Mutating a nanobody against a putative acetyl transferase from Enterobacteriaceae

Target sequence: MKRTGFYAARFNERLLGAVRVTLSGTQGALDSLRVRDVTRRRGVGQYLVEEVIRDNPNVSSWWMADVGVEDRGVMAAFMQALGFTAQHDGWEKR

Starting nanobody, numbered sequentially rather than by an antibody scheme: QGQLVESGGGLVQPGGSLRLSCADAGDGFSSHNMAWYRQAPGKERELVARILTGGSELYADFVKGRFTISRDNAKSTLYLQMNSLKPEDTAMYYCARLDSIYGEVAYWGQGTRVTVSA

This is the structural model for those sequences.
Amino acid sequence: MKRTGFYAARFNERLLGAVRVTLSGTQGALDSLRVRDVTRRRGVGQYLVEEVIRDNPNVSSWWMADVGVEDRGVMAAFMQALGFTAQHDGWEKR
Amino acid sequence: QGQLVESGGGLVQPGGSLRLSCADAGDGFSSHNMAWYRQAPGKERELVARILTGGSELYADFVKGRFTISRDNAKSTLYLQMNSLKPEDTAMYYCARLDSIYGEVAYWGQGTRVTVSA
Repeated sequence: MKRTGFYAARFNERLLGAVRVTLSGTQGALDSLRVRDVTRRRGVGQYLVEEVIRDNPNVSSWWMADVGVEDRGVMAAFMQALGFTAQHDGWEKR
Repeated sequence: QGQLVESGGGLVQPGGSLRLSCADAGDGFSSHNMAWYRQAPGKERELVARILTGGSELYADFVKGRFTISRDNAKSTLYLQMNSLKPEDTAMYYCARLDSIYGEVAYWGQGTRVTVSA
């Protein structure tokens, strides 16, 4: 019982970012997070993930696969601020 | 349920476009997540798109970029712009006003019919 969709953040009709979500039972997975460069410092990525979690309160655990980002430190800080814990090949939030 | 009124449905050829509207006569339109669902004959009602109070939009995978949900809080109106329509999109389309807790539907509109056929 898997459902896939994507969330988009828009401001003044401009797409600022998007993320794909896959839901299975009480588990959720996030992938393909994209945020426009000009909006990175304004927290659009954090906003999107928080909105996804808030919109799916029946989900008890979230997973995000480690994606190829240029700066591992930036990625780690971002994920930790969202309450995710590093795992072998991704990030988990319970 | 009598506070949501959909319009804009009709008969359209494959590849065509339609814009659905949903007027919400109830108070607090801007404070609720809103959604479009659809139901084809013999099938369960399924989510098409949802727009959150913060402006984020959720789309079902089958939409594949063809539809865009939007809202006009000043007019208390929800929209669905439907492009590149396919016969598989034939269904009754329902506007829904959502409870902010658990995403449950508080009430449904009466529906507007979309038929995509040559």

Every structure and binding outcome here comes from prediction, not measurement.

1. The first round is G55M/E57M, in CDR2. Binder Gly55 only grazes target Ala8 and Tyr47, while binder Glu57 pairs backbones with target Ala8 and salt-bridges to Arg10. With these mutations, the binder is expected to bind more tightly, and it becomes the parent. Met55 packs against target Phe11 and Tyr47, and its backbone hydrogen-bonds to Arg10 and Tyr47, taking over the latter bond from binder Gly54. Met57 keeps the backbone pairing without the salt bridge. The new aromatic packing plausibly helps, though this round cannot separate the mutations.

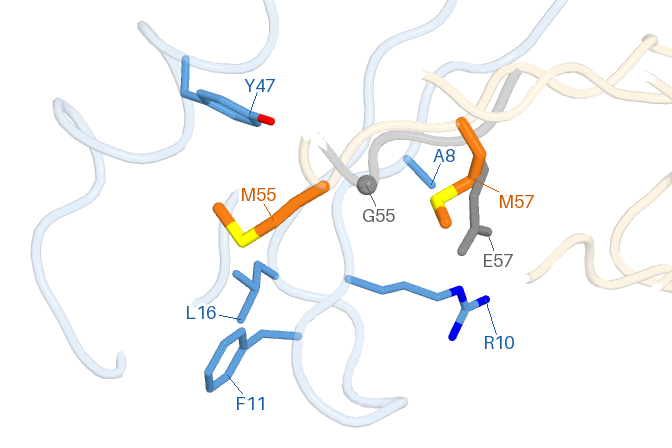
G55M/E57M near target Ala8, Arg10, Phe11 and Tyr47, with old side chains gray, new ones orange and target residues blue. Only one of the repeated predictions is pictured each time, with dashes for its possible hydrogen bonds; a bond that most other predictions lack is treated as absent in the text.

2. M55E/Y59S changes the methionine lying against target Phe11 and Tyr47, and the CDR2 tyrosine whose backbone bonds to target Phe6. If the binder takes on both, its predicted engagement is severely impaired. No reliable pose emerges. A carboxylate probably suits the aromatic patch poorly, but losing the tyrosine may also matter.

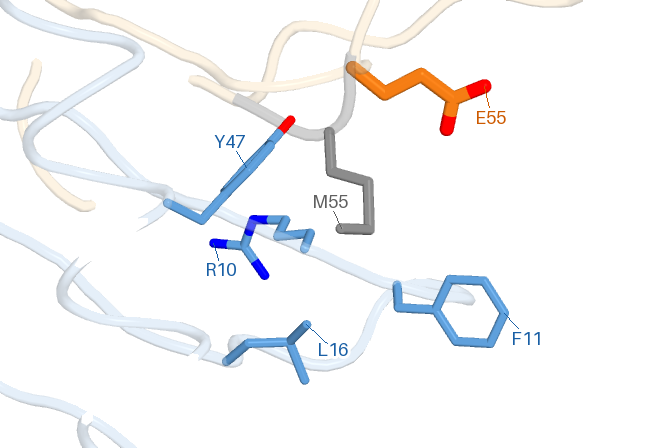
M55E overlaid on the parent's pose, by target Phe11 and Tyr47.

3. M55G/L58F removes that same methionine and enlarges binder Leu58, which rests on target Gly5 and Tyr7. This form is predicted to perform worse than the parent. Gly55 has no lasting contact and binder Ser56 leaves target Glu51, while Phe58 additionally reaches target Phe6. That extra contact apparently fails to cover the losses.

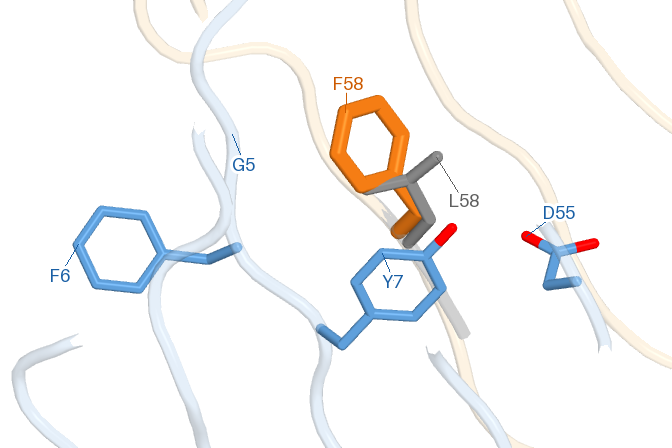
L58F beside target Gly5, Phe6 and Tyr7.

4. L52V/Y59A shortens two CDR2 residues: Leu52, which leans on target Asp55, and Tyr59, the backbone partner of target Phe6. The binder may well bind far less avidly, going by the prediction. It finds no convincing placement. Alanine can still form backbone bonds, so the cause is presumably side-chain packing or loop shape at either position.

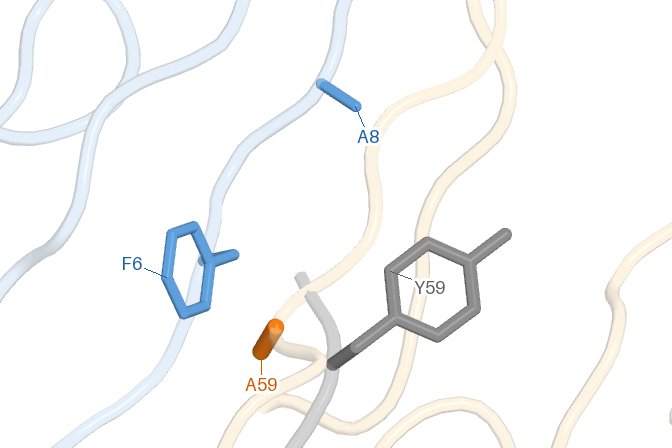
Y59A beside target Phe6 and Ala8.

5. M57E/L58H alters binder Met57, lying over target Ala8 and Arg10, and binder Leu58, over target Gly5 and Tyr7. Adding the pair should weaken predicted binding. Glu57 regains the salt bridge to target Arg10 but stops packing against Ala8, and His58 keeps only target Tyr7. Thinner nonpolar coverage of this strand may outweigh the restored charge pair.

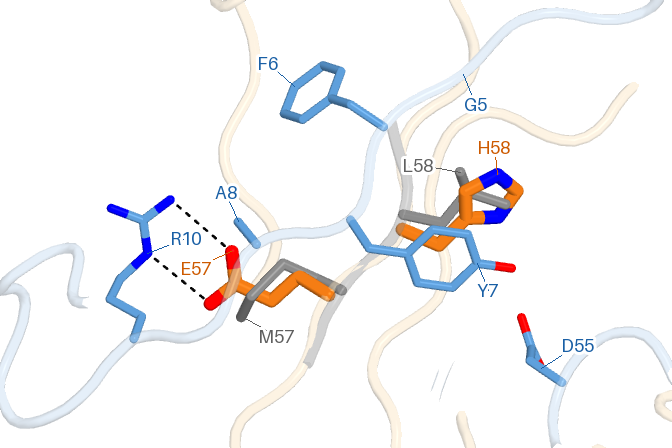
M57E/L58H along target Gly5, Tyr7, Ala8 and Arg10.

6. R50G/G54S replaces CDR2 Arg50, salt-bridged to target Asp55, and binder Gly54, which brushes target Tyr47 and Glu51. The computed result is a major setback, with no dependable pose. Losing the salt bridge is the obvious suspect, although serine could also restrict a turn that glycine makes easily.

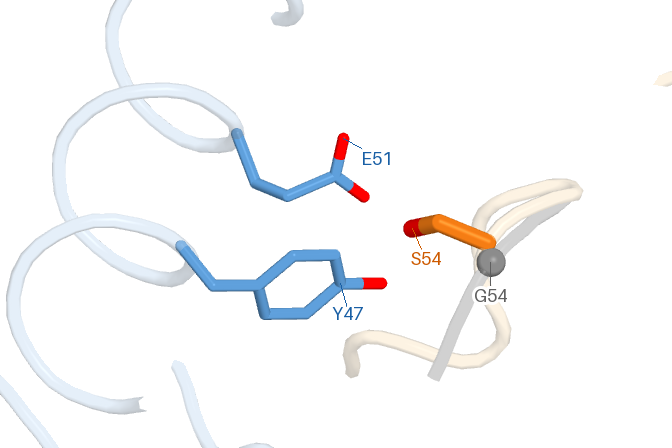
G54S overlaid on the parent's pose, by target Tyr47 and Glu51.

7. G54F/Y59D puts a ring on the glycine skimming target Tyr47 and Glu51, and an acid at the position paired with target Phe6. With these mutations, the binder is expected to bind much less tightly. The complex is too uncertain to read contacts from. Crowding near the target helix and loss of the binder's tyrosine ring are both possible causes.

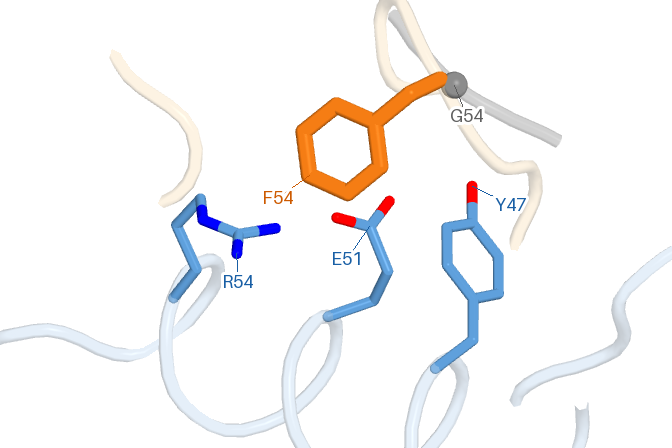
G54F overlaid on the parent's pose, by target Tyr47, Glu51 and Arg54.

8. N33H/L52I changes two neighbors of target Asp55: CDR1 Asn33, which hardly reaches it, and CDR2 Leu52, which packs against it. If the binder takes on both, its modelled engagement is impaired. His33 makes no persistent contact, and Ile52 shifts to target Tyr7. Binder Tyr59 replaces Met57 in packing against target Ala8, and binder Met55 loses target Tyr47, suggesting that the loop settles less favorably.

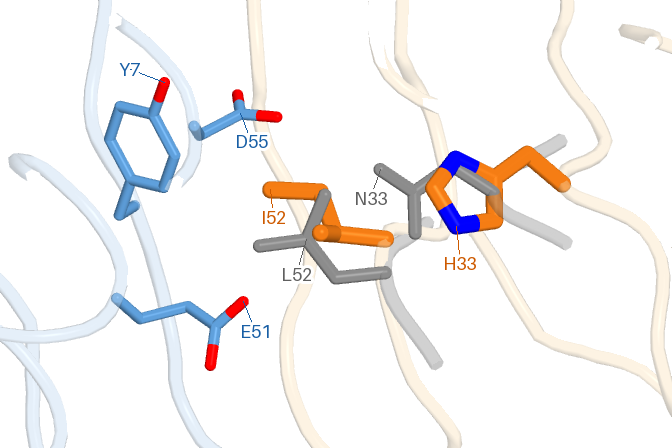
N33H/L52I near target Tyr7, Glu51 and Asp55.

9. M55G alone strips away the side chain covering target Phe11 and Tyr47. Against the target, this form is predicted to perform far worse than the parent, and no trustworthy pose remains. The single mutation shows that this parent depends on Met55, probably for its aromatic packing.

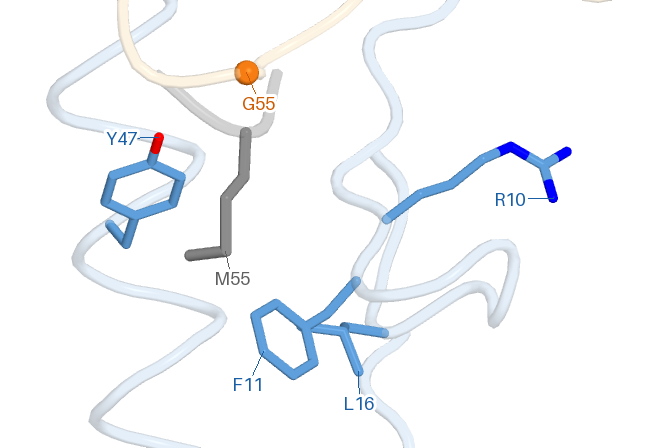
M55G overlaid on the parent's pose, by target Phe11 and Tyr47.

10. S56V swaps CDR2 Ser56, which sits against target Glu51, for a small branched hydrophobe. The modelled binder may well bind more avidly, and it becomes the new parent. Val56 touches Tyr7 and Ala9 on the target's strand and Tyr47, Leu48 and Glu51 on its helix. It seems to fill a largely nonpolar pocket between the two, for which serine is too small and polar.

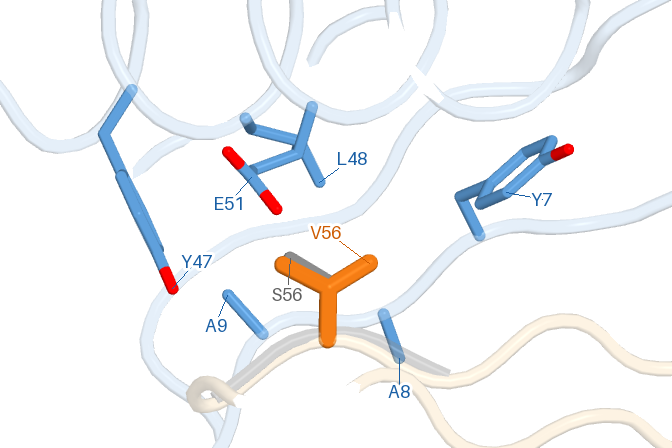
S56V among target Tyr7, Ala9, Tyr47, Leu48 and Glu51.

11. G54R adds a long cationic side chain where binder Gly54 just skims target Tyr47. This should make computed binding weaker. Arg54 merely grazes target Phe11, while binder Met55 loses its packing there and its backbone bond to target Tyr47. Binder Leu52, Thr53 and Asp61 gain contacts with target Tyr7, Tyr47 and Thr4 respectively, but disturbing the methionine apparently costs more.

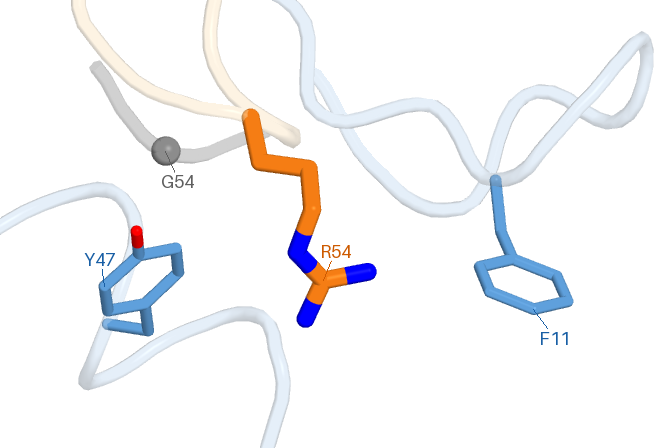
G54R near target Phe11 and Tyr47.

12. V56I adds one carbon to the valine seated between target Tyr7 and Leu48. The prediction makes it a likely setback. Ile56 touches the same target residues, but binder Met55 no longer packs against target Tyr47. The two binder side chains may be competing for room around that ring.

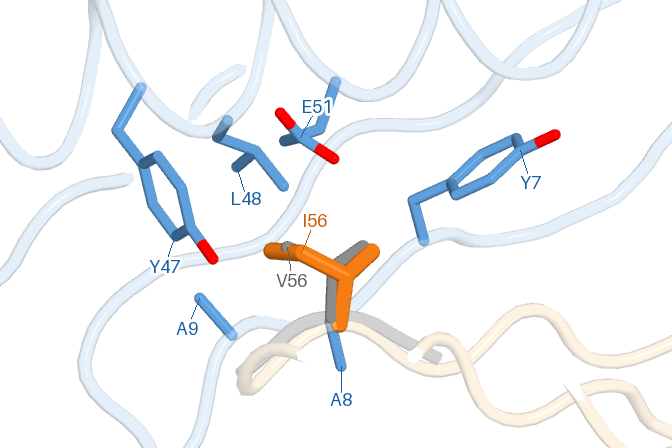
V56I among target Tyr7, Ala9, Tyr47 and Leu48.

13. R50S replaces the arginine that pairs with target Asp55. With it, the binder is expected to bind much less tightly, and it has no well-defined pose. Serine is short and neutral, so this single mutation supports the idea that the salt bridge anchors the binder to the helix.

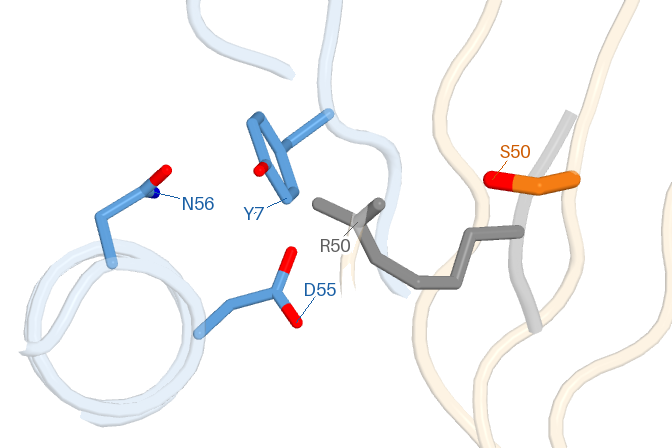
R50S near target Tyr7, Asp55 and Asn56.

14. L52E/V56L changes the leucine against target Asp55 and the valine in the strand-helix pocket. If the binder takes on both, its engagement is predicted to be badly impaired. No credible complex forms in the model. Glutamate would probably be repelled by target Glu51 and Asp55, and leucine may fit the pocket poorly.

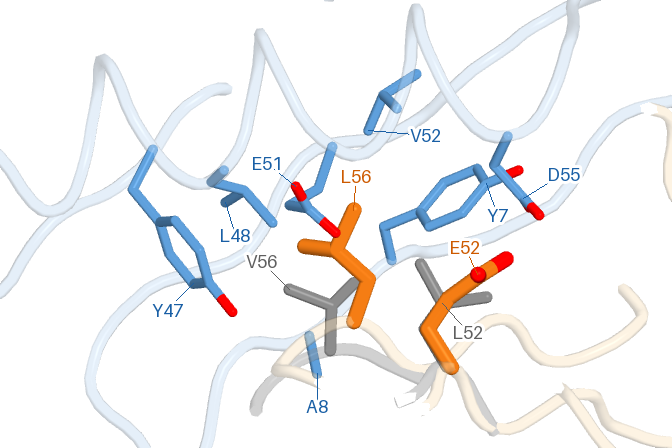
L52E/V56L overlaid on the parent's pose, by target Tyr7, Leu48, Glu51 and Asp55.

15. M55Q puts a polar side chain of similar length in place of the methionine on target Phe11 and Tyr47. This form is computed to perform worse than the parent. Gln55 keeps the backbone bond to target Arg10 but loses both aromatic residues. Reach alone seems insufficient, with the patch preferring a thioether to an amide.

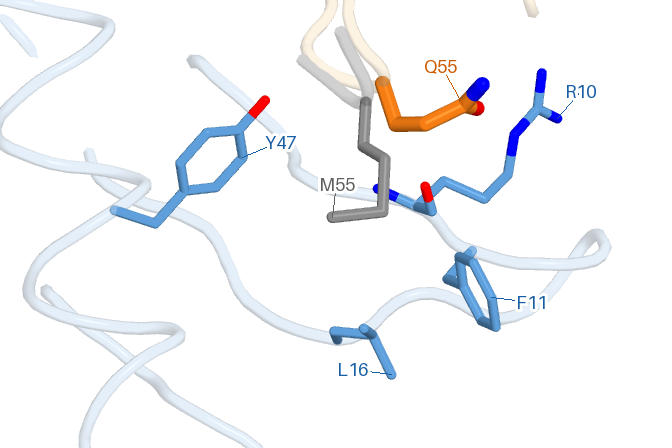
M55Q beside target Arg10, Phe11 and Tyr47.

16. M57E/Y102D changes binder Met57, which pairs with target Ala8 and lies against Arg10, and CDR3 Tyr102, in glancing contact with target Pro57. By the prediction, the binder may well bind more avidly, and both mutations carry forward. Glu57 keeps the methionine's contacts and adds the salt bridge to target Arg10, while Asp102 has no stable partner. The bridge is a tempting explanation, but it also forms in the unfavorable round 5, and neither mutation is tested alone.

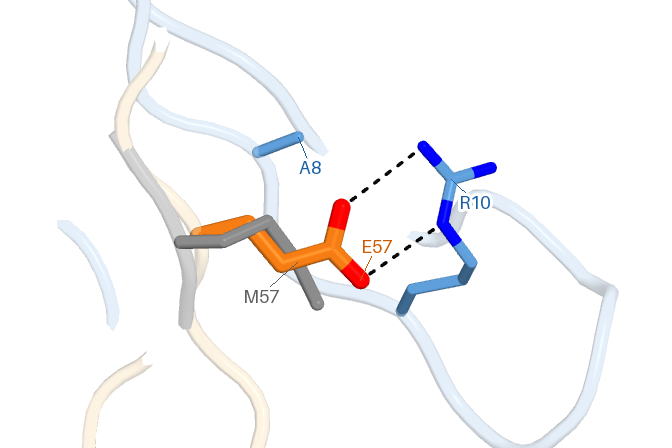
M57E beside target Ala8 and Arg10.

17. R50H/M55V shortens both the arginine bridging to target Asp55 and the methionine over target Phe11 and Tyr47. Adding these should make predicted binding far weaker. The pose is unresolved. Histidine is mostly neutral and valine has little reach, so either could forfeit an anchor.

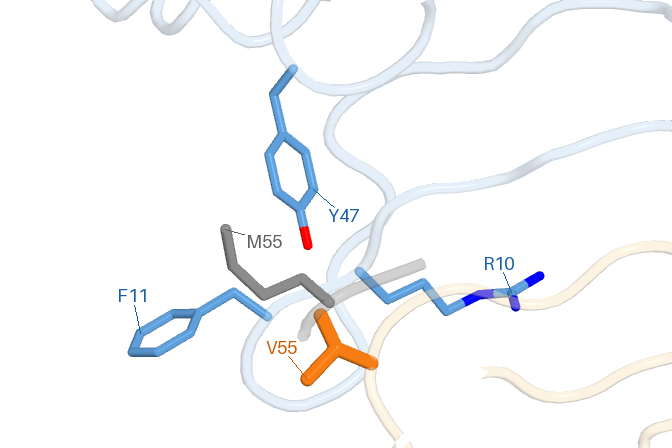
M55V near target Arg10, Phe11 and Tyr47.

18. M55G/V56I removes the methionine from target Phe11 and Tyr47 and enlarges the valine in the adjoining pocket. For predicted binding it is likely a wash, and the parent stays. Gly55 only brushes target Ala8, Ile56 adds that residue to its pocket contacts, and binder Gly54 recovers its backbone bond to target Tyr47. Each mutation is unfavorable alone in an earlier parent, so glycine may give isoleucine room, though the changed background could also contribute.

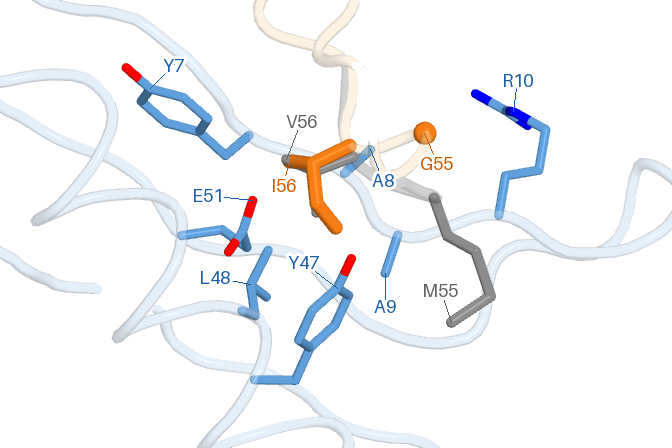
M55G/V56I among target Tyr7, Ala8, Tyr47 and Leu48.

19. R50Y puts an aromatic ring in place of the arginine paired with target Asp55. With it, the binder is expected to bind far less tightly, and no pose can be assigned with confidence. Bulk and a hydroxyl apparently cannot stand in for the positive charge.

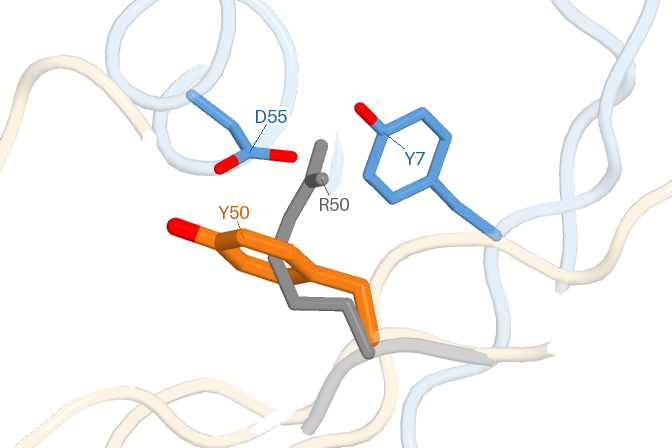
R50Y overlaid on the parent's pose, by target Tyr7 and Asp55.

The best design overall is the round 16 parent, carrying G55M/S56V/Y102D, with position 57 back at its original glutamate. It is predicted to bind far better than the starting nanobody, with moderate confidence in the modelled interface.

Final sequence: QGQLVESGGGLVQPGGSLRLSCADAGDGFSSHNMAWYRQAPGKERELVARILTGMVELYADFVKGRFTISRDNAKSTLYLQMNSLKPEDTAMYYCARLDSIDGEVAYWGQGTRVTVSA

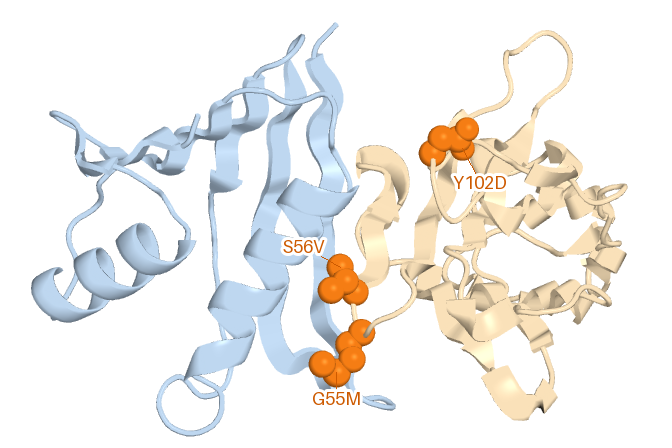
The final complex, with the target pale blue, the binder pale orange and side chains that differ from the start as orange spheres.

The predictions favor a CDR2 that runs along the target's strand while reaching onto its helix. Binder positions 55, 57 and 59 pair backbones with target Arg10, Ala8 and Phe6. Position 50 wants arginine opposite target Asp55, since every variant replacing it fares much worse. Position 56 wants a compact hydrophobe, with valine favored when binder Met55 covers target Phe11 and Tyr47, although glycine at 55 with isoleucine at 56 does about as well in the final background. Glutamate at 57 complements target Arg10, but methionine also fits. Binder Leu52, Leu58 and Tyr59 are worth keeping, with the caveat that they are only ever mutated alongside another residue. Framework Asp61 adds a contact with target Thr4, while CDR3 makes no steady contact.

The predictions argue against a polar side chain at binder position 55, extra bulk at 56 next to Met55, and replacing Gly54. They also suggest, less firmly, keeping acidic residues at position 52 away from the target's acidic helix face.